# Swapping residues in a nanobody against a HicB family protein

The target is a HicB family protein from Mycobacteriaceae: MVVGALADHRAMTDTEPQWTYRAQWSPEYREYFGLCLEFPTLCARAFTAHEAVERAQRLVEQEVADRLAADMDLPQPLTDRRYSGSFMVRTSPILHAKLMVEAAEQRVSLNQWVVQKLAARPMVSFDDY

The starting nanobody, numbered sequentially along its chain: QVQLQESGGGSVQAGGSLTLSCAASGYISDRFSMGWFRQAPGKENEGVAAINMINGGTTYADSVKGRFTISRDNAKDTVYLRMNSLKPEDTAIYYCASGENITLSSPRNAYWGQGTQVTVSS

Computed backbone of the complex, before any changes:
């Protein structure tokens, strides 16, 4: 049962997977697709985003039940994984050279420059005014 | 009616590669998902890979991740299973399945092909 506010929250999160759902409008089908990122083959459809997600939730609930009945593993929720912050990027020699020159121009390491490019989209700047 | 025709099975030595294909015909208008399942002698049916034909989402059994790739050609209503680095334990009859939301665990209300044999010798 509930043991304490912080401890109970962590215990419930660890035992109840929190899947990541999305609703996505499809111009081709003129409907919303309901998706779950951890179960990429499941796709629900509805005229409203709300119902598309509800239908996707029901599909995922059935799939989870089926996997448990078959003694199969569940995916780990994307938001519940530990990420090191380190990963390898393979790119073309041309783009690699461009990034090296740009990093040198900015007087930062290649890694710092790449991180800035991945994170950089200032919402507003005085120059954009 | 959906009809499924598998092809591409055969015998190879361990470490080899094969590509299976499954062509779907008949009515499959817009809620289409396909997958590959296999059954080795004396073993239960096992999901191998599945793909959503609308958005391209894929899933794989842990035993084949990194070695097998499922792909689609919607113009031909066909899915492919490219199998690399084959092992003797991959020996099985491989079945194509089609349905609204094919998964590896329980392909409810799926249409099935007749199967194609894959044999991997040591």
């Amino acid at each position: 049962m509930v043991v304490g506010a912080l401890a109970d929250h962590r215990a419930m999160t660890d035992t109840e997977p929190q899947w990541t759902y999305r609703a996505q409008w499809s111009p081709e089908y003129r409907e919303y697709f309901g998706l779950c990122l951890e179960f990429p083959t499941l796709c629900a459809r509805a005229f409203t985003a709300h119902e598309a997600v509800e239908r996707a939730q029901r599909l995922v609930e059935q799939e989870v039940a089926d996997r448990l009945a078959a003694d199969m593993d569940l995916p780990q929720p994307l938001t519940d994984r530990r990420y090191s912050g380190s990963f390898m990027v393979r790119t073309s020699p041309i783009l690699h050279a461009k990034l090296m020159v740009e990093a040198a121009e900015q007087r930062v390491s290649l890694n710092q420059w790449v991180v800035q490019k991945l994170a950089a989209r200032p919402m507003v700047s005085f120059d954009d005014y | 009616q959906v009809q499924l025709q598998e092809s591409g099975g055969g015998s190879v030595q361990a470490g080899g590669s094969l590509t299976l294909s499954c062509a779907a015909s008949g009515y499959i208008s817009d809620r289409f998902s396909m997958g590959w399942f296999r059954q080795a002698p004396g073993k239960e049916n096992e999901g191998v890979a599945a793909i959503n034909m609308i958005n391209g989402g894929t899933t794989y059994a842990d035993s084949v991740k990194g070695r097998f790739t499922i792909s689609r050609d919607n113009a031909k209503d066909t899915v492919y299973l490219r199998m690399n680095s084959l092992k003797p334990e991959d020996t099985a009859i491989y079945y194509c399945a089609s349905g609204e939301n094919i998964t590896l665990s329980s392909p409810r209300n799926a249409y099935w092909g007749q199967g194609t044999q894959v044999t991997v010798s040591s």

All structures and binding effects here are predicted by a model, not measured in experiments.

## 1. What does D30->M/I51->V/N101->Y do?

In the starting nanobody, the first reference, D30 in CDR1 forms a salt bridge with target R45, and I51 in CDR2 grazes target T41. N101 in CDR3 touches target L42 and hydrogen-bonds to the backbone of target C43.

The variant ranks lower, and the model cannot place it reliably. Methionine cannot keep the salt bridge, which may contribute, but no swap is tested alone.

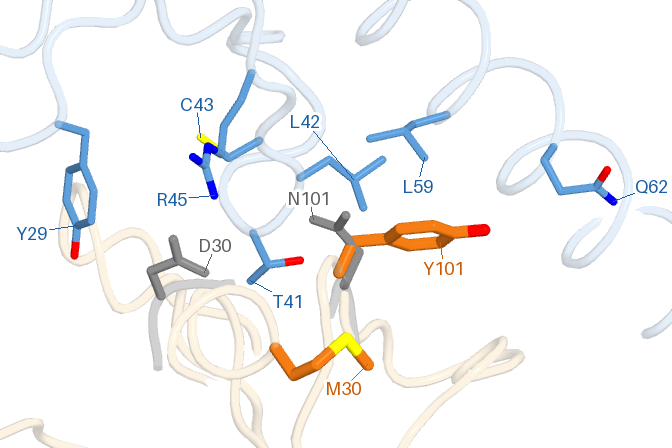
N101->Y and D30->M near target L42, C43 and R45, with old side chains gray, new ones orange and target residues blue. Here and below, any dashes link polar atoms that lie close in one sampled model; a bond that most other predictions lack is treated as absent in the text.

## 2. How does S105->K fare?

S105 in CDR3 hydrogen-bonds to target E63 and touches target D66, R67 and M72.

The swap is predicted to weaken binding, and the pose becomes uncertain. Despite the nearby acids, lysine may be too long here, or be repelled by target R67.

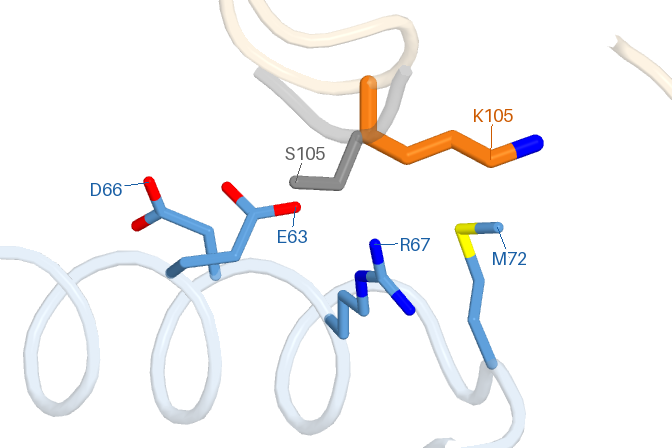
S105->K with target E63, D66, R67 and M72.

## 3. What follows from I54->L/T59->I/T103->Y?

In CDR2, I54 rests against target Y29 and F33, and T59 against target T41. T103 in CDR3 touches target L42 and hydrogen-bonds to target E63.

The predicted effect is negative. L54 and I59 keep the same partners, while Y103 meets target F39 and E63 and hydrogen-bonds to target R67 instead. Binder S105 and S106 lose packing, so the ring may displace CDR3.

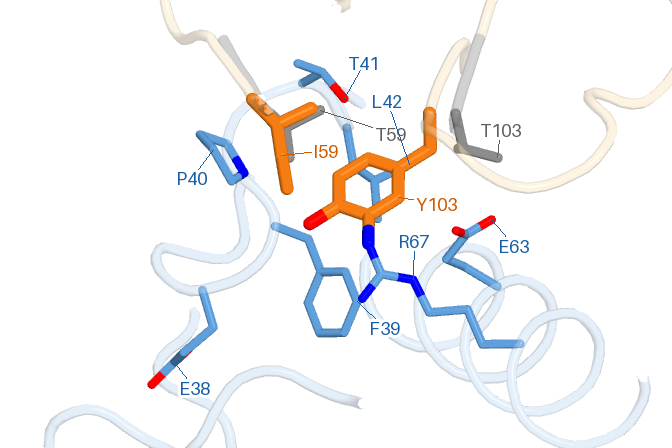
T103->Y and T59->I near target F39, T41, E63 and R67.

## 4. What about R31->Y/N52->Y/S106->N?

R31 in CDR1 has no lasting contact. N52 in CDR2 touches target T41 and hydrogen-bonds to its backbone, while S106 in CDR3 lies against target D66.

By the model, this variant is less likely to bind. No dependable pose emerges, though tyrosine at 52 may be too large so near the target backbone.

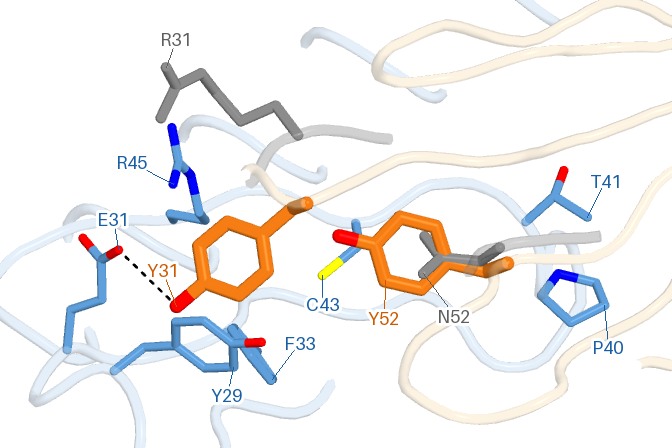
N52->Y and R31->Y near target Y29, P40, T41 and R45.

## 5. Where does N52->R/N55->R/S105->H rank?

N52 and S105 hydrogen-bond to target T41 and E63, respectively. N55 in CDR2 only brushes target L35 and P40.

It ranks far lower, with no reliable placement. Every swap enlarges a small polar residue, so crowding is plausible.

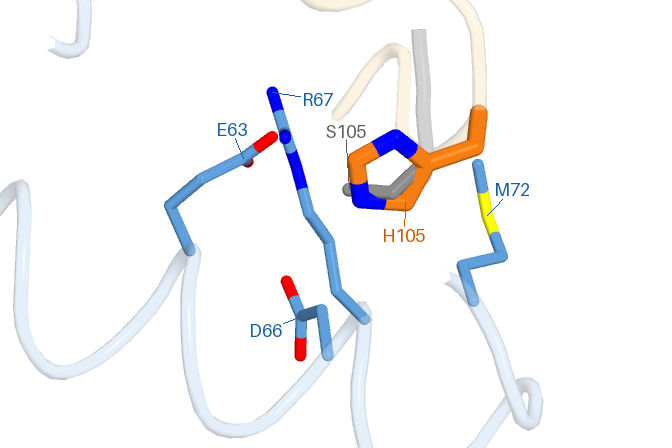
S105->H with target E63, D66, R67 and M72.

## 6. What does S33->T/G57->W/S105->V change?

S33 in CDR1 skims target T41, and G57 in CDR2 skims target P40 and T41. S105 bonds to target E63 beside target D66, R67 and M72.

The variant is predicted to strengthen binding and becomes the reference. T33 packs against target T41, and W57 covers target L35, L37 and P40. V105 gives up the hydrogen bond but keeps the packing. Binder S106 now bonds to target D66, and N52 to the backbone of target P40. Added nonpolar contact may explain the gain, which the swaps share.

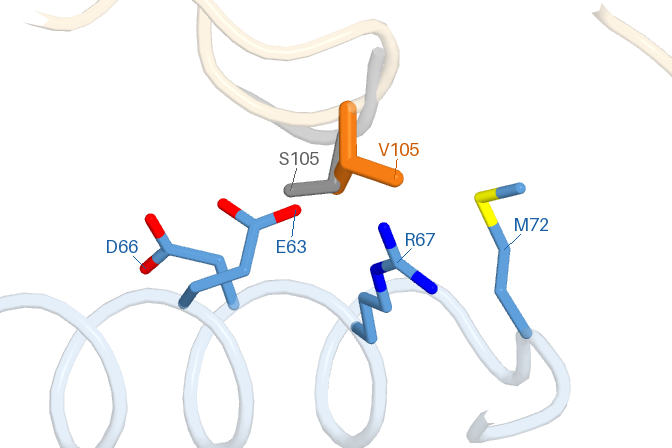
S105->V with target E63, D66, R67 and M72.

## 7. How does T103->K/V105->R/S106->V compare?

These CDR3 residues face a target helix: T103 bonds to its E63, S106 bonds to its D66, and V105 touches its D66 and R67.

The predicted effect is strongly negative, and the pose is unresolved. As with K105, added positive charge brings no benefit, perhaps because long side chains do not fit.

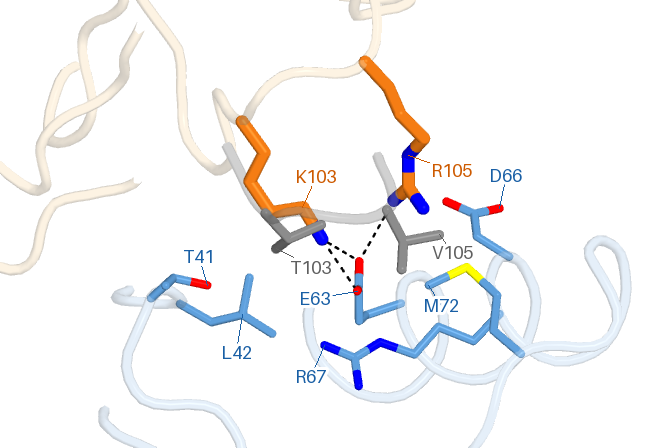
T103->K and V105->R near target E63, D66, R67 and M72.

## 8. What does N55->F do alone?

N55 makes only glancing contact with target L35.

The ranking is about unchanged, so the reference stays. F55 lies across target Q24, F33 and L35, but binder I102 loses its backbone hydrogen bond to target T41. Gain and loss may cancel.

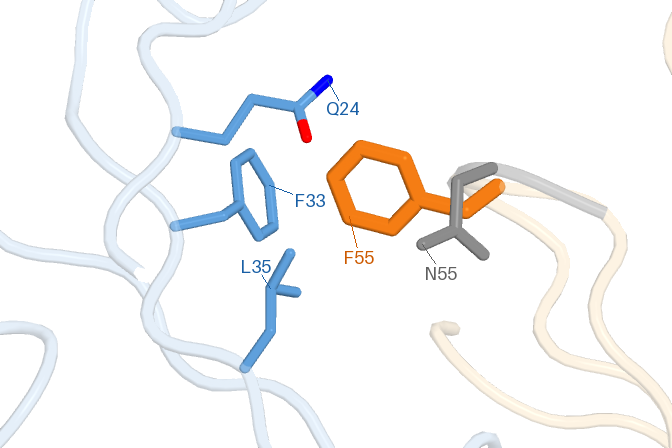
N55->F with target Q24, F33 and L35.

## 9. What follows from F32->D/N52->Y/T59->G?

F32 in CDR1 touches target Y29, C43 and R45. N52 bonds to the backbone of target P40, and T59 touches target T41.

The variant is much less likely to bind, by the model, which settles on no clear pose. Any charge pairing of D32 with target R45 apparently fails to offset the combined changes.

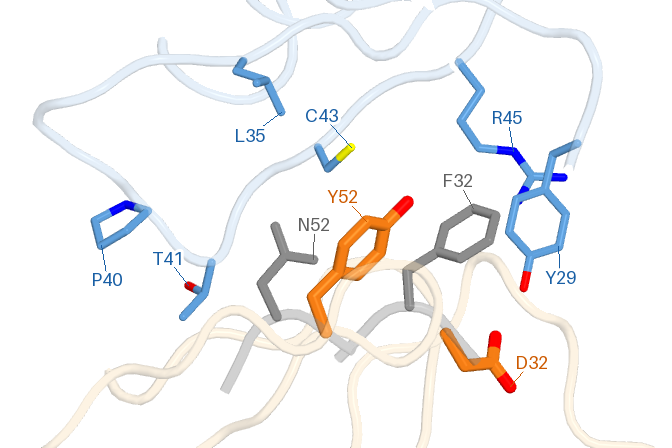
N52->Y and F32->D near target Y29, P40, C43 and R45.

## 10. What about T33->F/T103->S/V105->G?

T33 touches target T41, T103 touches target L42 and E63, and V105 touches target D66, R67 and M72.

This variant ranks far lower. F33 of the binder spreads over target P40 to C43, and binder E100 gains a salt bridge with target R45. S103 and the G105 backbone bond to target E63, but both positions lose their packing, which polar bonds may not replace.

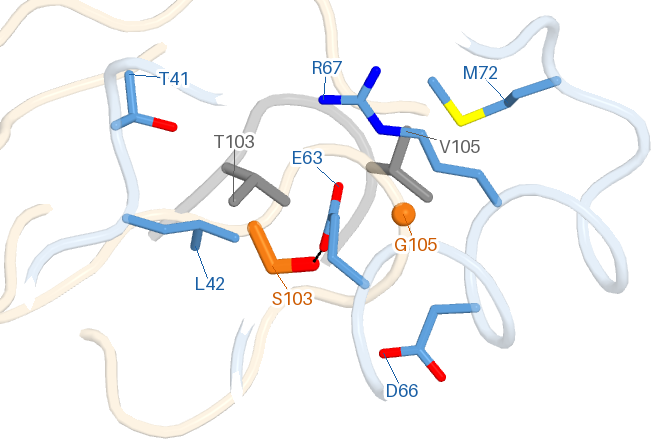
V105->G and T103->S near target L42, E63, D66 and M72.

## 11. How does T59->Y fare?

Binder T59 sits against target T41.

The swap is predicted to weaken binding greatly. Y59 meets target P40 instead, and binder F32 loses target C43. The ring may shift the binder, though these modest changes hardly explain so large a drop.

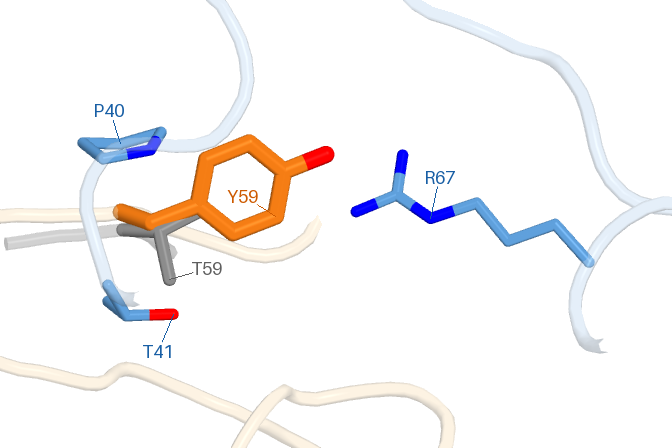
T59->Y with target P40, T41 and R67.

## 12. What does N55->T change?

N55 still only grazes target L35.

The predicted effect is positive, and this variant becomes the reference. T55 packs against target L35. Its methyl group probably suits leucine, without costing contacts elsewhere.

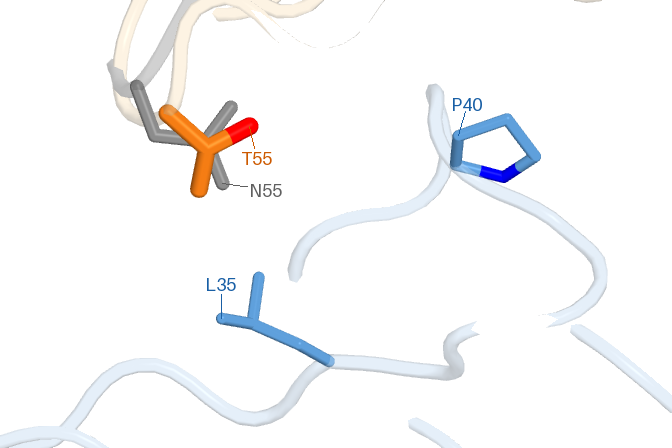
N55->T with target L35 and P40.

## 13. Where does S29->F/F32->L/T55->F rank?

S29 in CDR1 has no lasting partner. F32 touches target Y29, F33, C43 and R45, and T55 touches target L35.

It ranks lower. Binder F29 reaches target Y29 and R45, and F55 covers target Q24, F33 and L35. However, L32 merely brushes target R45, whose salt bridge passes from binder D30 to E100. Losing the ring at 32 may outweigh the additions.

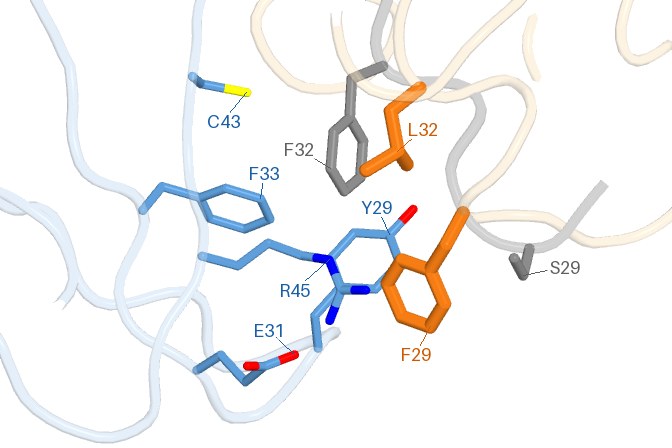
F32->L and S29->F near target Y29, F33, C43 and R45.

## 14. How does F32->M/T55->F/S106->N compare?

F32 spans target Y29, F33, C43 and R45, T55 meets target L35, and S106 bonds to target D66.

Predicted binding weakens sharply. F55 again adds target Q24 and F33, but M32 retains only target C43 and R45. N106 touches target D66 without the hydrogen bond. Lost aromatic packing and the lost bond could both contribute.

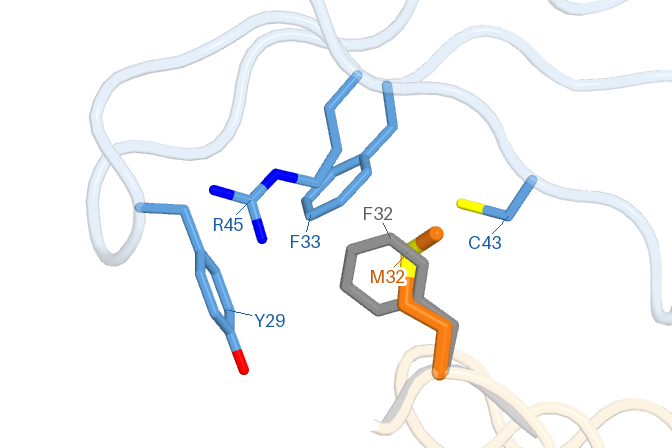
F32->M with target Y29, F33, C43 and R45.

## 15. What does S29->F/T55->F/W57->G do?

S29 has no steady partner, T55 touches target L35, and W57 covers target L35, L37 and P40.

The variant is more likely to bind, by the model, and becomes the reference. F55 contacts target Q24, F33, L35 and now C43, while binder F29 and G57 make only light contact. N52 regains its bond to the backbone of target T41, which binder T33 releases. Perhaps F55 settles better without W57 competing for target L35, though these swaps are not separated.

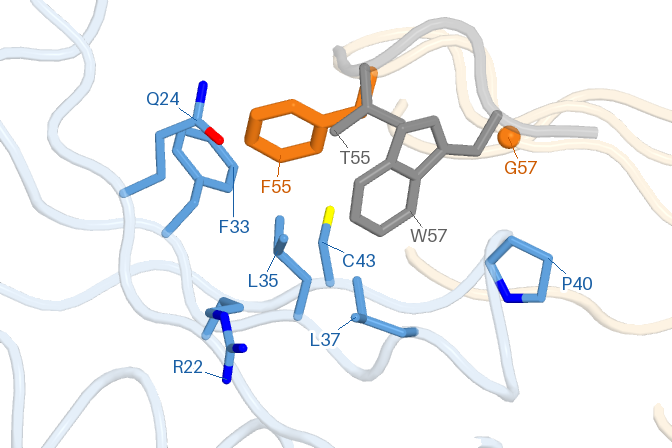
T55->F and W57->G near target Q24, F33, L35, L37 and C43.

## 16. What about F32->N/F55->S/G57->E?

F32 and F55 together cover target Q24, Y29, F33, L35, C43 and R45. G57 skims target P40 and T41.

The variant ranks far lower. N32 and S55 keep only faint contacts, and E57 lies against target P40. Small polar side chains probably leave this largely nonpolar patch uncovered.

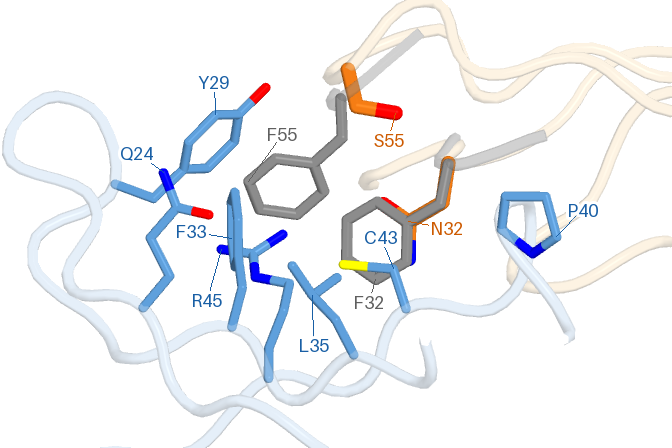
F32->N and F55->S near target Y29, F33, L35 and C43.

## 17. What follows from F29->L/F55->P/R108->Y?

Binder F29 brushes target R45, and F55 covers target Q24, F33, L35 and C43. R108 in CDR3 forms a salt bridge with target D66.

The predicted effect is strongly negative. L29 and Y108 find no stable partners, P55 keeps only target F33 and C43, and binder F32 loses most of its packing. The missing salt bridge and reduced aromatic cover may both matter.

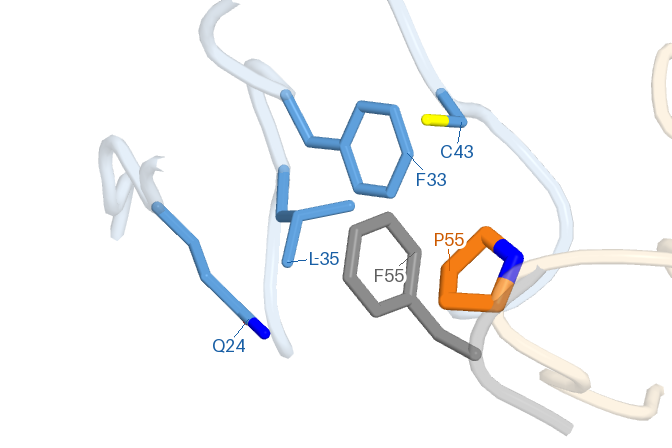
F55->P with target Q24, F33, L35 and C43.

## What the target wants from a binder

Variant 15 is the best overall. It carries S29->F/S33->T/N55->F/S105->V, ranks far higher than the start and has a confidently predicted interface.

Its sequence: QVQLQESGGGSVQAGGSLTLSCAASGYIFDRFTMGWFRQAPGKENEGVAAINMIFGGTTYADSVKGRFTISRDNAKDTVYLRMNSLKPEDTAIYYCASGENITLVSPRNAYWGQGTQVTVSS

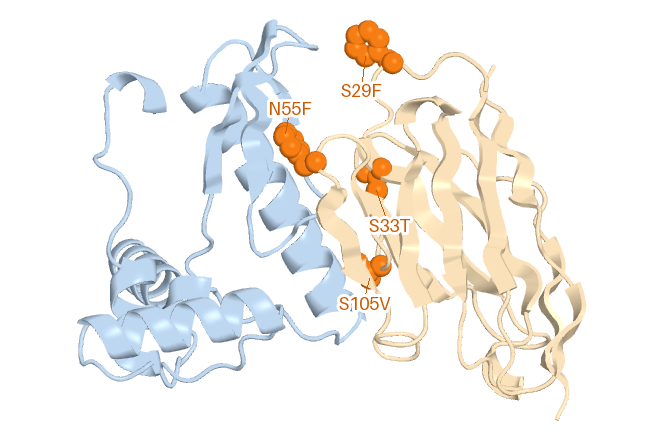
The final complex, with the target pale blue, the binder pale orange and side chains that differ from the start as orange spheres.

The predictions favor nonpolar cover over target Y29, F33, L35 and C43, supplied by binder F32, I54 and F55. Phenylalanine at 55 appears to depend on its neighbors: beside W57 it brings no gain, whereas threonine does.

Along target T41 to C43, they favor compact polar residues: binder N52 and N101 bond to the backbone, and T59 packs against target T41. At target E63, D66 and M72, they favor binder T103 and S106 for hydrogen bonds and V105 for packing. Salt bridges flank the site, joining binder D30 to target R45 and R108 to target D66.

The clearest things to avoid are lysine at binder position 105 and tyrosine at 59, each tested alone. Combined swaps also argue, less directly, against bulk at 52 or 103, removing the ring at 32 and giving up either salt bridge.